The starting design is a nanobody that sits across two neighbouring surfaces of its target, a bacterial regulatory protein: a long loop and a set of strands bearing tryptophans. All structures and binding outcomes here are computed by a model, and none is measured.

Target sequence: MKRIPVDTTKLRILAAGQPAPATNPDGSPRLNRAGQALTNVPVLVLAEGGRPESVNVRVPSPVPPLGDLAPLRFTGLVAWHWTLDNGRSGVSLTAEAVHVDGAPKAASAGSR

Starting binder sequence: EVQLVESGGGLVQAGGSLRLSCVASGIDLGDHVMAWYRQPPGNERDWVATIGDEIIKYADSVKGRFTVSRDNAKNTLYLQMNSLEPEDTATYYCWDSDIEIWGQGTLVTVSS

This is the structural model for those sequences.
């Protein structure tokens, strides 16, 4: 099963807890294929007509602290639905970056 | 469906070698961060080695003796274990870091 880009134009994604380092079973930092450490970002996903869903999105570290229920925008959000031979299934969500949605972009000129 | 199946374990004398295999189905193994763990009798699972695109890492206890590799055409992860010691006796597990699943394990017994 291939990873599928998520169309977020019909979704509202809210911060649902503190981002935390993703860890391996031995407690070491979890890495992506390029060797970057990953952060779990807990979110609520709200779709029209649907129930809210609580999931984690993994993104490369660092991720700054996010406000409670802050609206989020992810760059390159993808989902992968997987099924095990014992009938268990799940969805893995990853993204390249996370930002607070609607926050003004910093101007490229001068520091503030 | 996703499945990880280890093989190649057995009884070997100290100083000997074994090559373990982990055949994956339902994923493209080359797109994931894969690892080997081992569980000595009566102990917790210990990290052994990790492989991604640009990273290969080893636990200090196995450096220079073990080599992790993969053959993406066969969708197979390998662990070449040389200069085996009785302390290497364990059940060895394949781990997919991206979806957090284990294989069933393969037993390696190193006799003195």
């Amino acid at each position: 099963m291939k990873r599928i880009p998520v169309d977020t134009t019909k979704l509202r994604i809210l911060a649902a807890g503190q981002p935390a380092p993703a860890t391996n079973p031995d407690g070491s930092p979890r890495l992506n294929r390029a060797g970057q450490a990953l952060t779990n970002v807990p979110v609520l996903v709200l779709a029209e007509g649907g129930r809210p869903e609580s999931v984690n999105v993994r993104v490369p570290s660092p991720v700054p602290p996010l406000g409670d229920l802050a609206p989020l925008r992810f760059t390159g959000l993808v989902a992968w639905h997987w099924t095990l031979d014992n009938g268990r299934s799940g969805v893995s969500l990853t993204a390249e970056a996370v930002h607070v949605d609607g926050a003004p972009k910093a101007a490229s000129a001068g520091s503030r | 469906e996703v499945q990880l199946v280890e093989s190649g374990g057995g009884l070997v004398q100290a100083g000997g070698s074994l090559r373990l295999s982990c055949v994956a189905s339902g994923i493209d193994l080359g797109d994931h961060v894969m690892a080997w763990y081992r569980q000595p009798p009566g102990n917790e699972r210990d990290w052994v080695a990790t492989i991604g695109d640009e990273i290969i890492k080893y636990a200090d206890s196995v450096k220079g003796r073990f080599t992790v590799s993969r053959d993406n055409a066969k969708n197979t992860l390998y662990l070449q274990m040389n200069s085996l010691e009785p302390e290497d006796t364990a059940t060895y597990y394949c781990w997919d870091s991206d979806i957090e699943i284990w294989g069933q394990g393969t037993l390696v017994t190193v006799s003195s």

Residues are numbered sequentially along each chain, not by an antibody scheme. The binder's CDR1 and CDR2 gather around target Arg33 in the loop, while framework Tyr37 meets target Pro25 and Asp26. CDR3 reaches from target Arg30 to the strand residues Trp80, Trp82 and Leu84, and the binder's N-terminus runs alongside target Thr83 to Asp85. Each round is compared with the working design, the best one so far.

Round 1 makes the substitution p.Ile101Tyr in CDR3. Taken alone, this variant is predicted to bind more tightly than the starting design. Tyrosine keeps isoleucine's contact with target Leu84 and adds a hydrogen bond to target Asp85, while binder Val2 gains a backbone hydrogen bond to the same aspartate. A ring tipped with a hydroxyl seems to suit a spot where nonpolar and acidic residues adjoin. The substitution is carried forward.

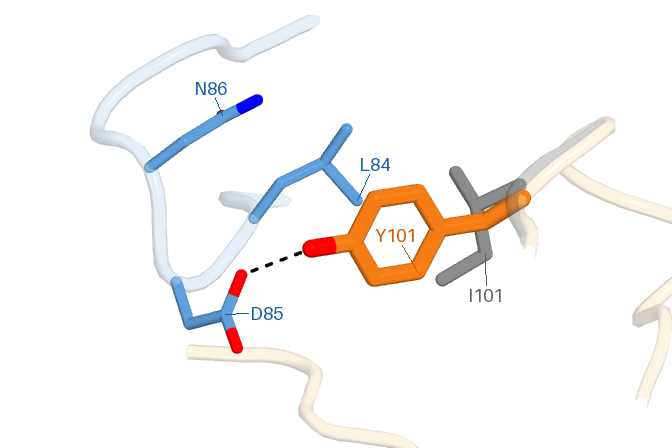
The p.Ile101Tyr site beside target Leu84, Asp85 and Asn86, with the old side chain gray, the new one orange and target residues blue. These views use one predicted model apiece and draw its polar contacts as dashes; the text counts only contacts that most of the models share.

In round 2, p.Gly52Arg in CDR2 makes the binder bind worse in the model. Glycine only grazes target Arg33, whereas arginine lies against target Leu31, Arg33 and Gly35. However, binder Asp53 and Glu54 lose their backbone hydrogen bonds to Arg33, and binder Ile55 leaves Leu31. The long side chain probably disturbs the close fit of the loops, and Gly52 stays.

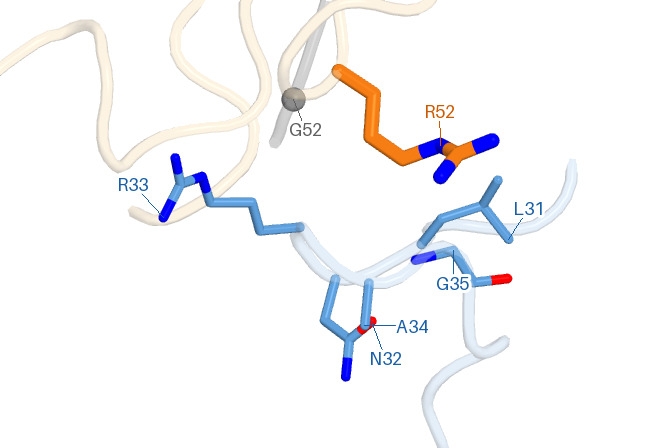
The p.Gly52Arg site beside the target loop from Leu31 to Gly35.

What p.Gly30Glu/p.Lys57Leu does in round 3, basically, is leave predicted binding about as it was. Binder position 30, in CDR1, hardly reaches target Arg33 as either residue. In CDR2, Lys57 rests against target Leu31, while leucine only brushes it. That contact may matter little, though the substitutions are not separated. Neither is kept.

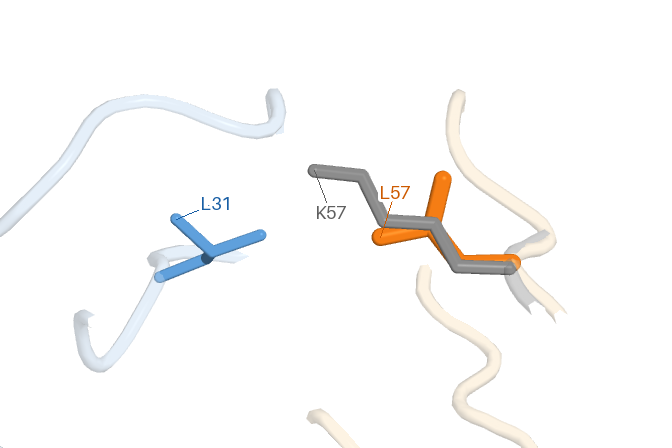
The p.Lys57Leu site beside target Leu31.

In terms of predicted binding, round 4's p.Ile55Tyr/p.Ile99Thr is an improvement over the working design. In CDR2, Ile55 touches target Leu31 and Gly35; tyrosine also covers target Arg33 and Ala34 and hydrogen-bonds to the backbone of Asn32. In CDR3, Thr99 keeps isoleucine's contacts with target Trp80 and Trp82 and adds Leu84. Elsewhere, binder Trp95 gains target Asn24 and Arg30, and binder Gly30 gains a backbone hydrogen bond while Glu54 and Asp98 lose theirs to target Arg33 and Arg58, respectively. This round cannot divide the credit, and both substitutions are carried forward.

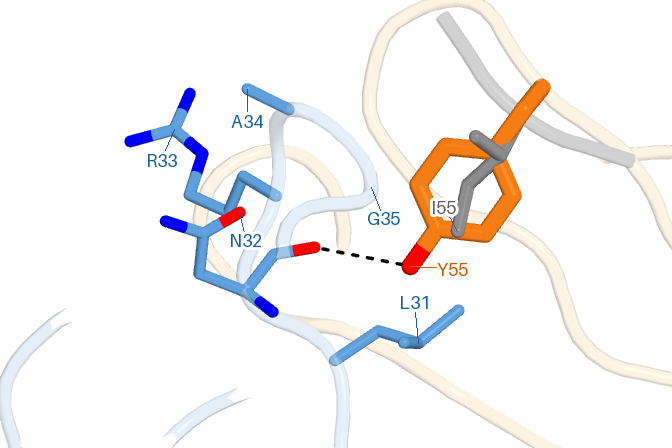
The p.Ile55Tyr site beside the target loop from Leu31 to Gly35.

Round 5 tries p.Tyr55Ile/p.Tyr101Ile, and this variant is expected to bind far less tightly than the working design. Binder position 55 gives up target Asn32, Arg33 and Ala34, and position 101 retains only target Leu84. The binder's N-terminus also loses hydrogen bonds to target Asp85. Isoleucine has neither tyrosine's reach nor its hydroxyl, which plausibly explains the loss. Both tyrosines stay.

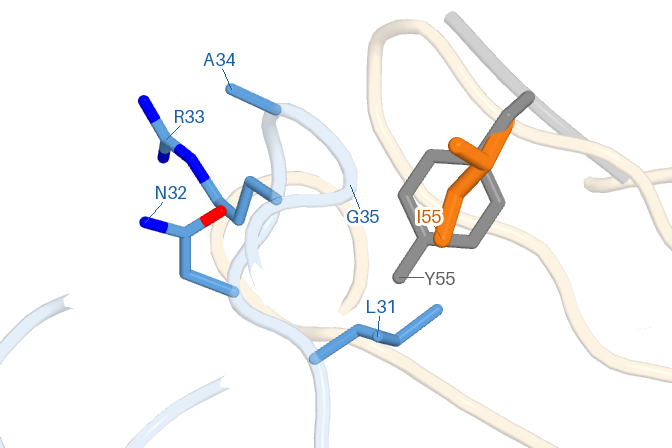
The p.Tyr55Ile site beside the target loop from Leu31 to Gly35.

In round 6, p.Ser97Leu in CDR3 makes modelled binding far worse. Serine takes part in a backbone hydrogen bond with target Arg30. Leucine presses against that arginine without the bond, while binder Trp95 loses its own contact with it and binder Tyr101 fits less closely against target Asp85. The site appears to have little spare room, and Ser97 stays.

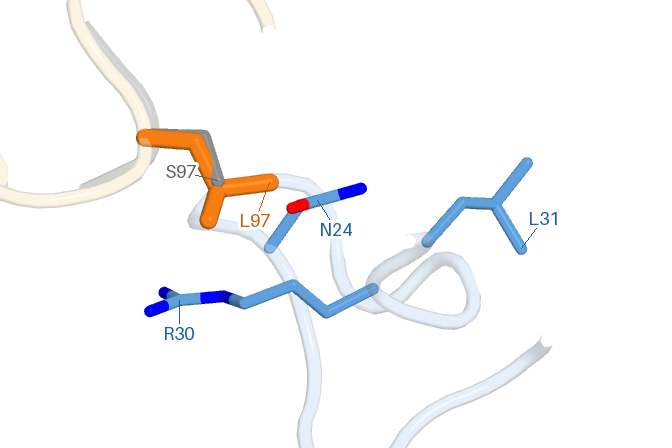
The p.Ser97Leu site beside target Asn24, Arg30 and Leu31.

What p.Asp28Ile/p.Tyr101Ile does in round 7 is reduce predicted binding. Binder position 28, in CDR1, has no lasting contact with the target in either form. Ile101 again loses target Asp85 and Asn86, and binder Val2 loses its backbone bond to Asp85. The contacts point toward position 101, but an effect of position 28 cannot be excluded. The pair is dropped.

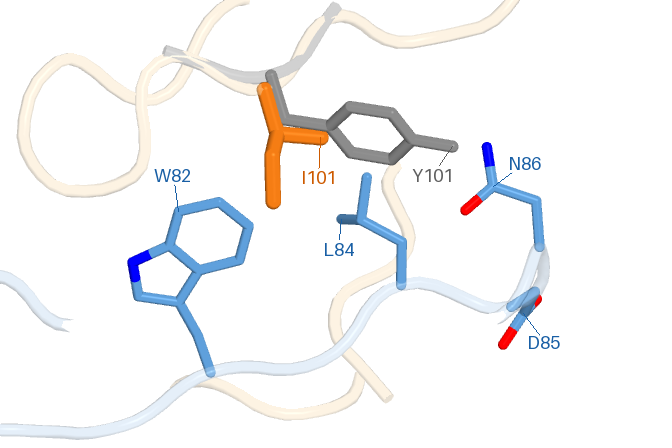
The p.Tyr101Ile site beside target Trp82, Leu84, Asp85 and Asn86.

In terms of computed binding, round 8's p.Gly30Arg is neither a clear gain nor a clear loss. The CDR1 glycine has a backbone hydrogen bond to target Arg33, whereas the new arginine scarcely meets that residue. The bond therefore looks dispensable, and the added side chain finds no firm partner. The working design keeps Gly30.

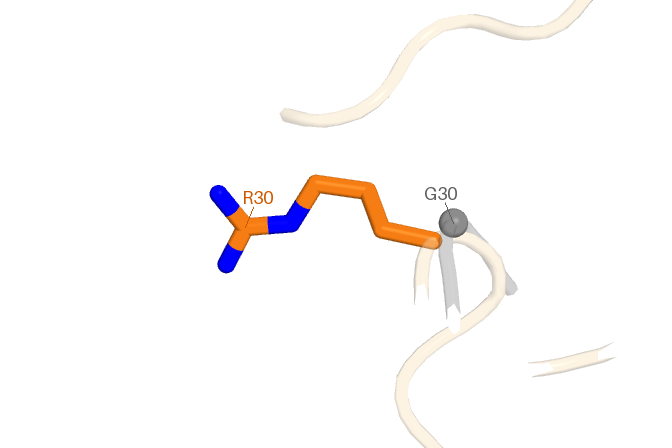
The p.Gly30Arg site, with no target residue near enough to be drawn.

Taken alone, round 9's p.Val33Gln variant is predicted to bind far less tightly than the working design. This CDR1 valine nestles against target Asn32 and Arg33. Glutamine leaves both for target Leu31, touching it and hydrogen-bonding to its backbone. The new bond apparently cannot replace the fit of a short, branched, nonpolar side chain, so Val33 stays.

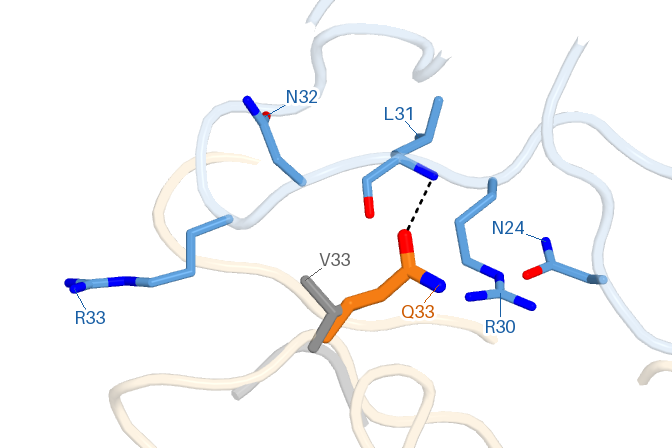
The p.Val33Gln site beside target Asn24 and Arg30 to Arg33.

In round 10, p.Tyr101Ile by itself makes the binder bind worse in the model. Isoleucine holds target Leu84 but loses Asp85 and Asn86, and binder Val2 and Gln3 lose contacts along the same stretch. Tyr101 may thus help seat the N-terminus, and it stays. The drop is smaller than in round 5, which suggests that binder Tyr55 contributes too.

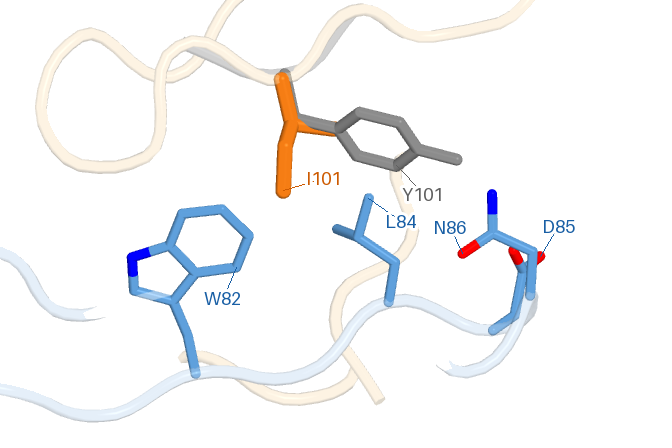
The p.Tyr101Ile site with target Trp82 and Leu84 to Asn86.

What p.Asp98Glu does in round 11, basically, is boost predicted binding. The CDR3 aspartate forms a salt bridge with target Arg3 and a backbone hydrogen bond with target Ser92. Glutamate keeps the salt bridge, lies against target Trp80 and Ser92, and hydrogen-bonds to that serine. Its extra methylene probably lets the same charge settle more closely against the strands. The substitution is carried forward.

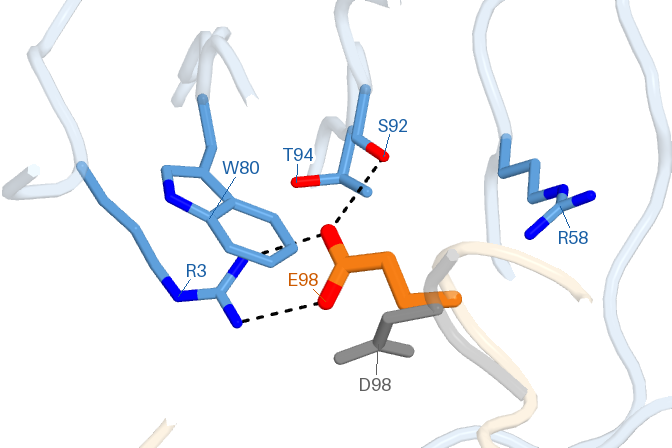
The p.Asp98Glu site beside target Arg3, Arg58, Trp80, Ser92 and Thr94.

In terms of modelled binding, round 12's p.Asp53Tyr is a step backward from the working design. Either residue at this CDR2 position touches target Arg33 and bonds to it backbone to backbone, but only aspartate forms a salt bridge. Losing that charge pairing is the likely cost, and Asp53 stays.

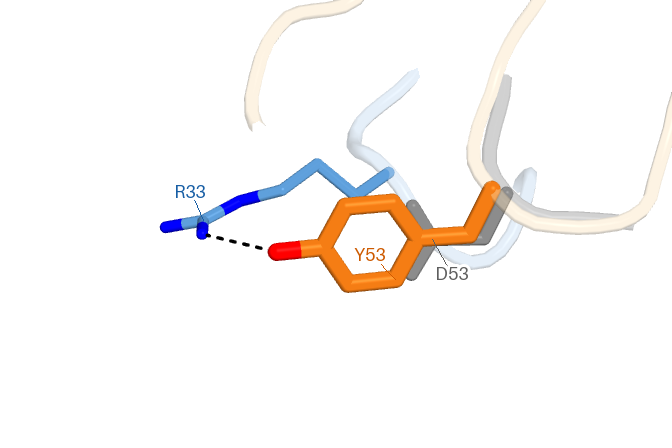
The p.Asp53Tyr site beside target Arg33.

On its own, round 13's p.Thr99Ile variant is expected to bind less tightly than the working design. Isoleucine still meets target Trp80 and Trp82 but loses Leu84. Binder Glu98 gains a backbone bond to target Arg58, yet loses its salt bridge to Arg3 and its contact with Trp80, and binder Trp95 parts from target Arg30. The smaller threonine seems to let its neighbours sit better, and it stays.

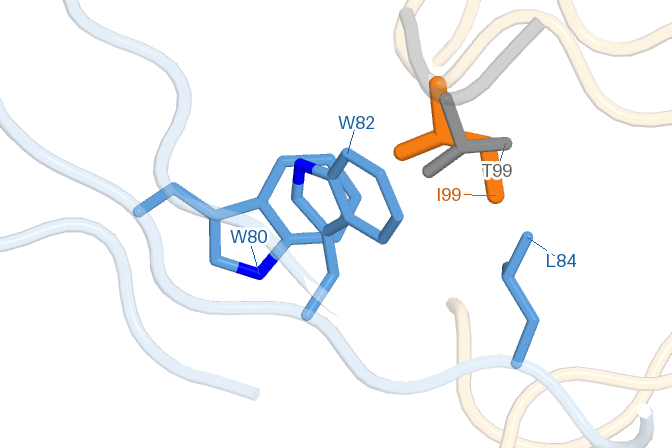
The p.Thr99Ile site beside target Trp80, Trp82 and Leu84.

In round 14, p.Gly52Ser makes little difference to predicted binding. Unlike glycine, serine sits against target Arg33 and hydrogen-bonds to its backbone, but binder Asp53 loses its own backbone bond and close fit there. This looks like an even trade, with CDR2 accommodating a small side chain more easily than arginine. The substitution is not kept.

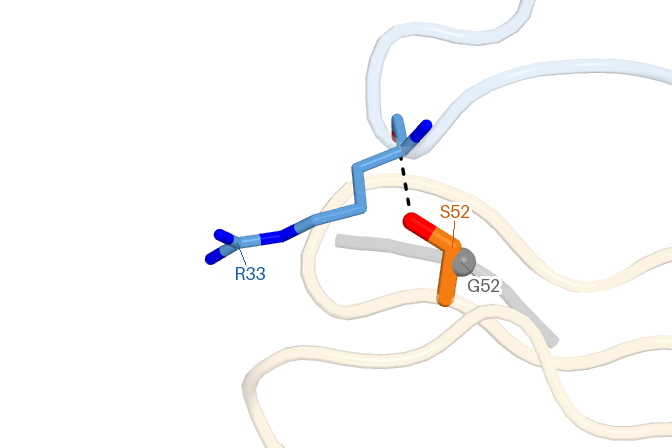
The p.Gly52Ser site beside target Arg33.

What p.His32Gln does in round 15 is leave computed binding roughly as it was. Glutamine reproduces the CDR1 histidine's hydrogen bond to target Arg3 and its contact with target Trp80, as a polar group of similar reach might. Binder Tyr101 loses some packing against target Asp85 and Asn86 without evident cost. His32 stays.

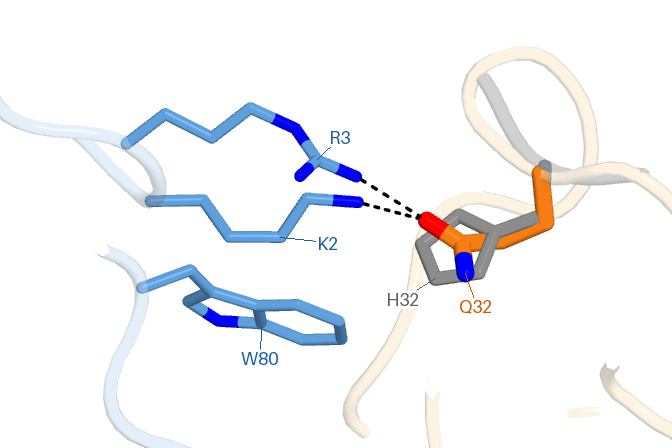
The p.His32Gln site beside target Lys2, Arg3 and Trp80.

In terms of predicted binding, round 16's p.Ser97Tyr is a large step backward. Tyrosine keeps the backbone bond to target Arg30, touches target Asn24, Arg30 and Leu31, and hydrogen-bonds to Asn24, so its own contacts do not explain the result. As with leucine, however, binder Trp95 loses target Arg30 and binder Tyr101 loosens against target Asp85; binder Glu98 also loses its hydrogen bond to target Ser92. Bulk here probably displaces the rest of CDR3, and Ser97 stays.

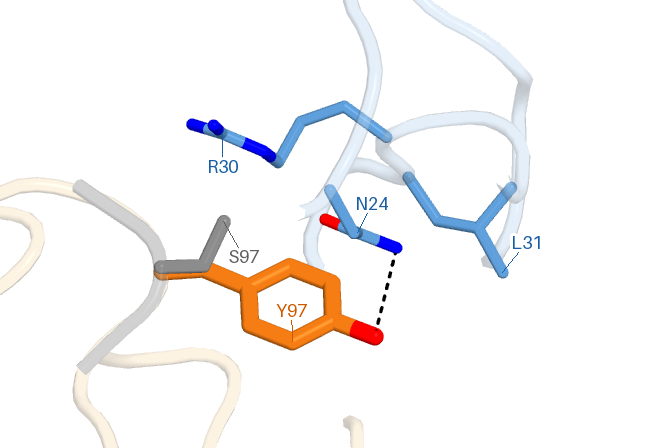
The p.Ser97Tyr site beside target Asn24, Arg30 and Leu31.

Round 17 applies p.Tyr101Ile with binder Glu98 now in place, and the variant is predicted to bind less tightly than the working design. Contacts with target Asp85 and Asn86 disappear again, along with binder Val2's backbone bond to Asp85, and binder Thr99 leaves target Leu84. Glu98 apparently does not make the tyrosine redundant, so Tyr101 stays.

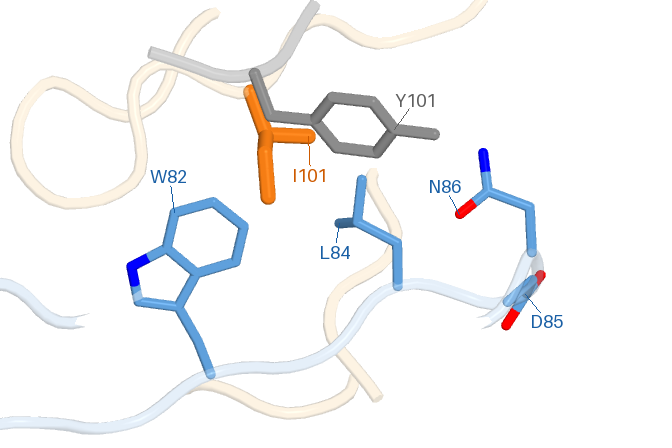
The p.Tyr101Ile site next to target Trp82, Leu84, Asp85 and Asn86.

The best design overall is the one from round 11, carrying p.Ile55Tyr/p.Asp98Glu/p.Ile99Thr/p.Ile101Tyr. It is predicted to bind far better than the starting design, and its interface is modelled with confidence.

Final binder sequence: EVQLVESGGGLVQAGGSLRLSCVASGIDLGDHVMAWYRQPPGNERDWVATIGDEYIKYADSVKGRFTVSRDNAKNTLYLQMNSLEPEDTATYYCWDSETEYWGQGTLVTVSS

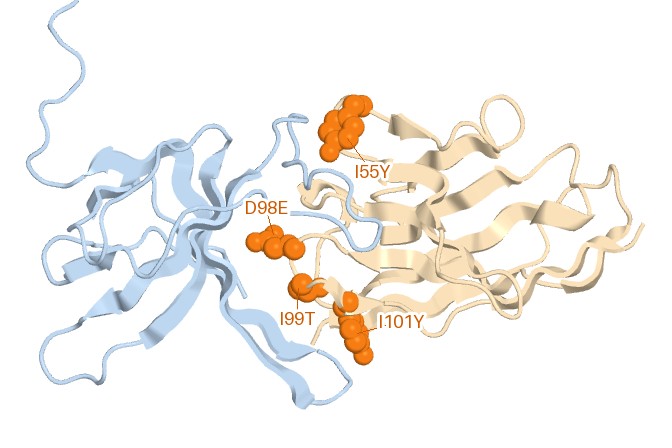
The whole final complex, with the target pale blue, the binder pale orange and the side chains that differ from the start as orange spheres.

Against the target loop from Leu31 to Gly35, the predictions favor a binder with compact, nonpolar Val33, acidic Asp53 to pair with target Arg33, and Tyr55 to cover the loop and bond to its backbone. Against the strands and their surroundings, they favor the longer acid Glu98 toward target Arg3 and Ser92, the small Thr99 beside the target's tryptophans, and Tyr101 spanning target Leu84 to Asn86. Binder position 30 appears tolerant, position 32 accepts glutamine, and position 52 accepts serine.

The predictions disfavor bulk at binder position 97 and glutamine at 33 most strongly, followed by arginine at 52, tyrosine in place of the acid at 53, and isoleucine at 99 or 101. Overall, they favor side chains that extend a good contact while leaving the neighbouring residues seated on the target.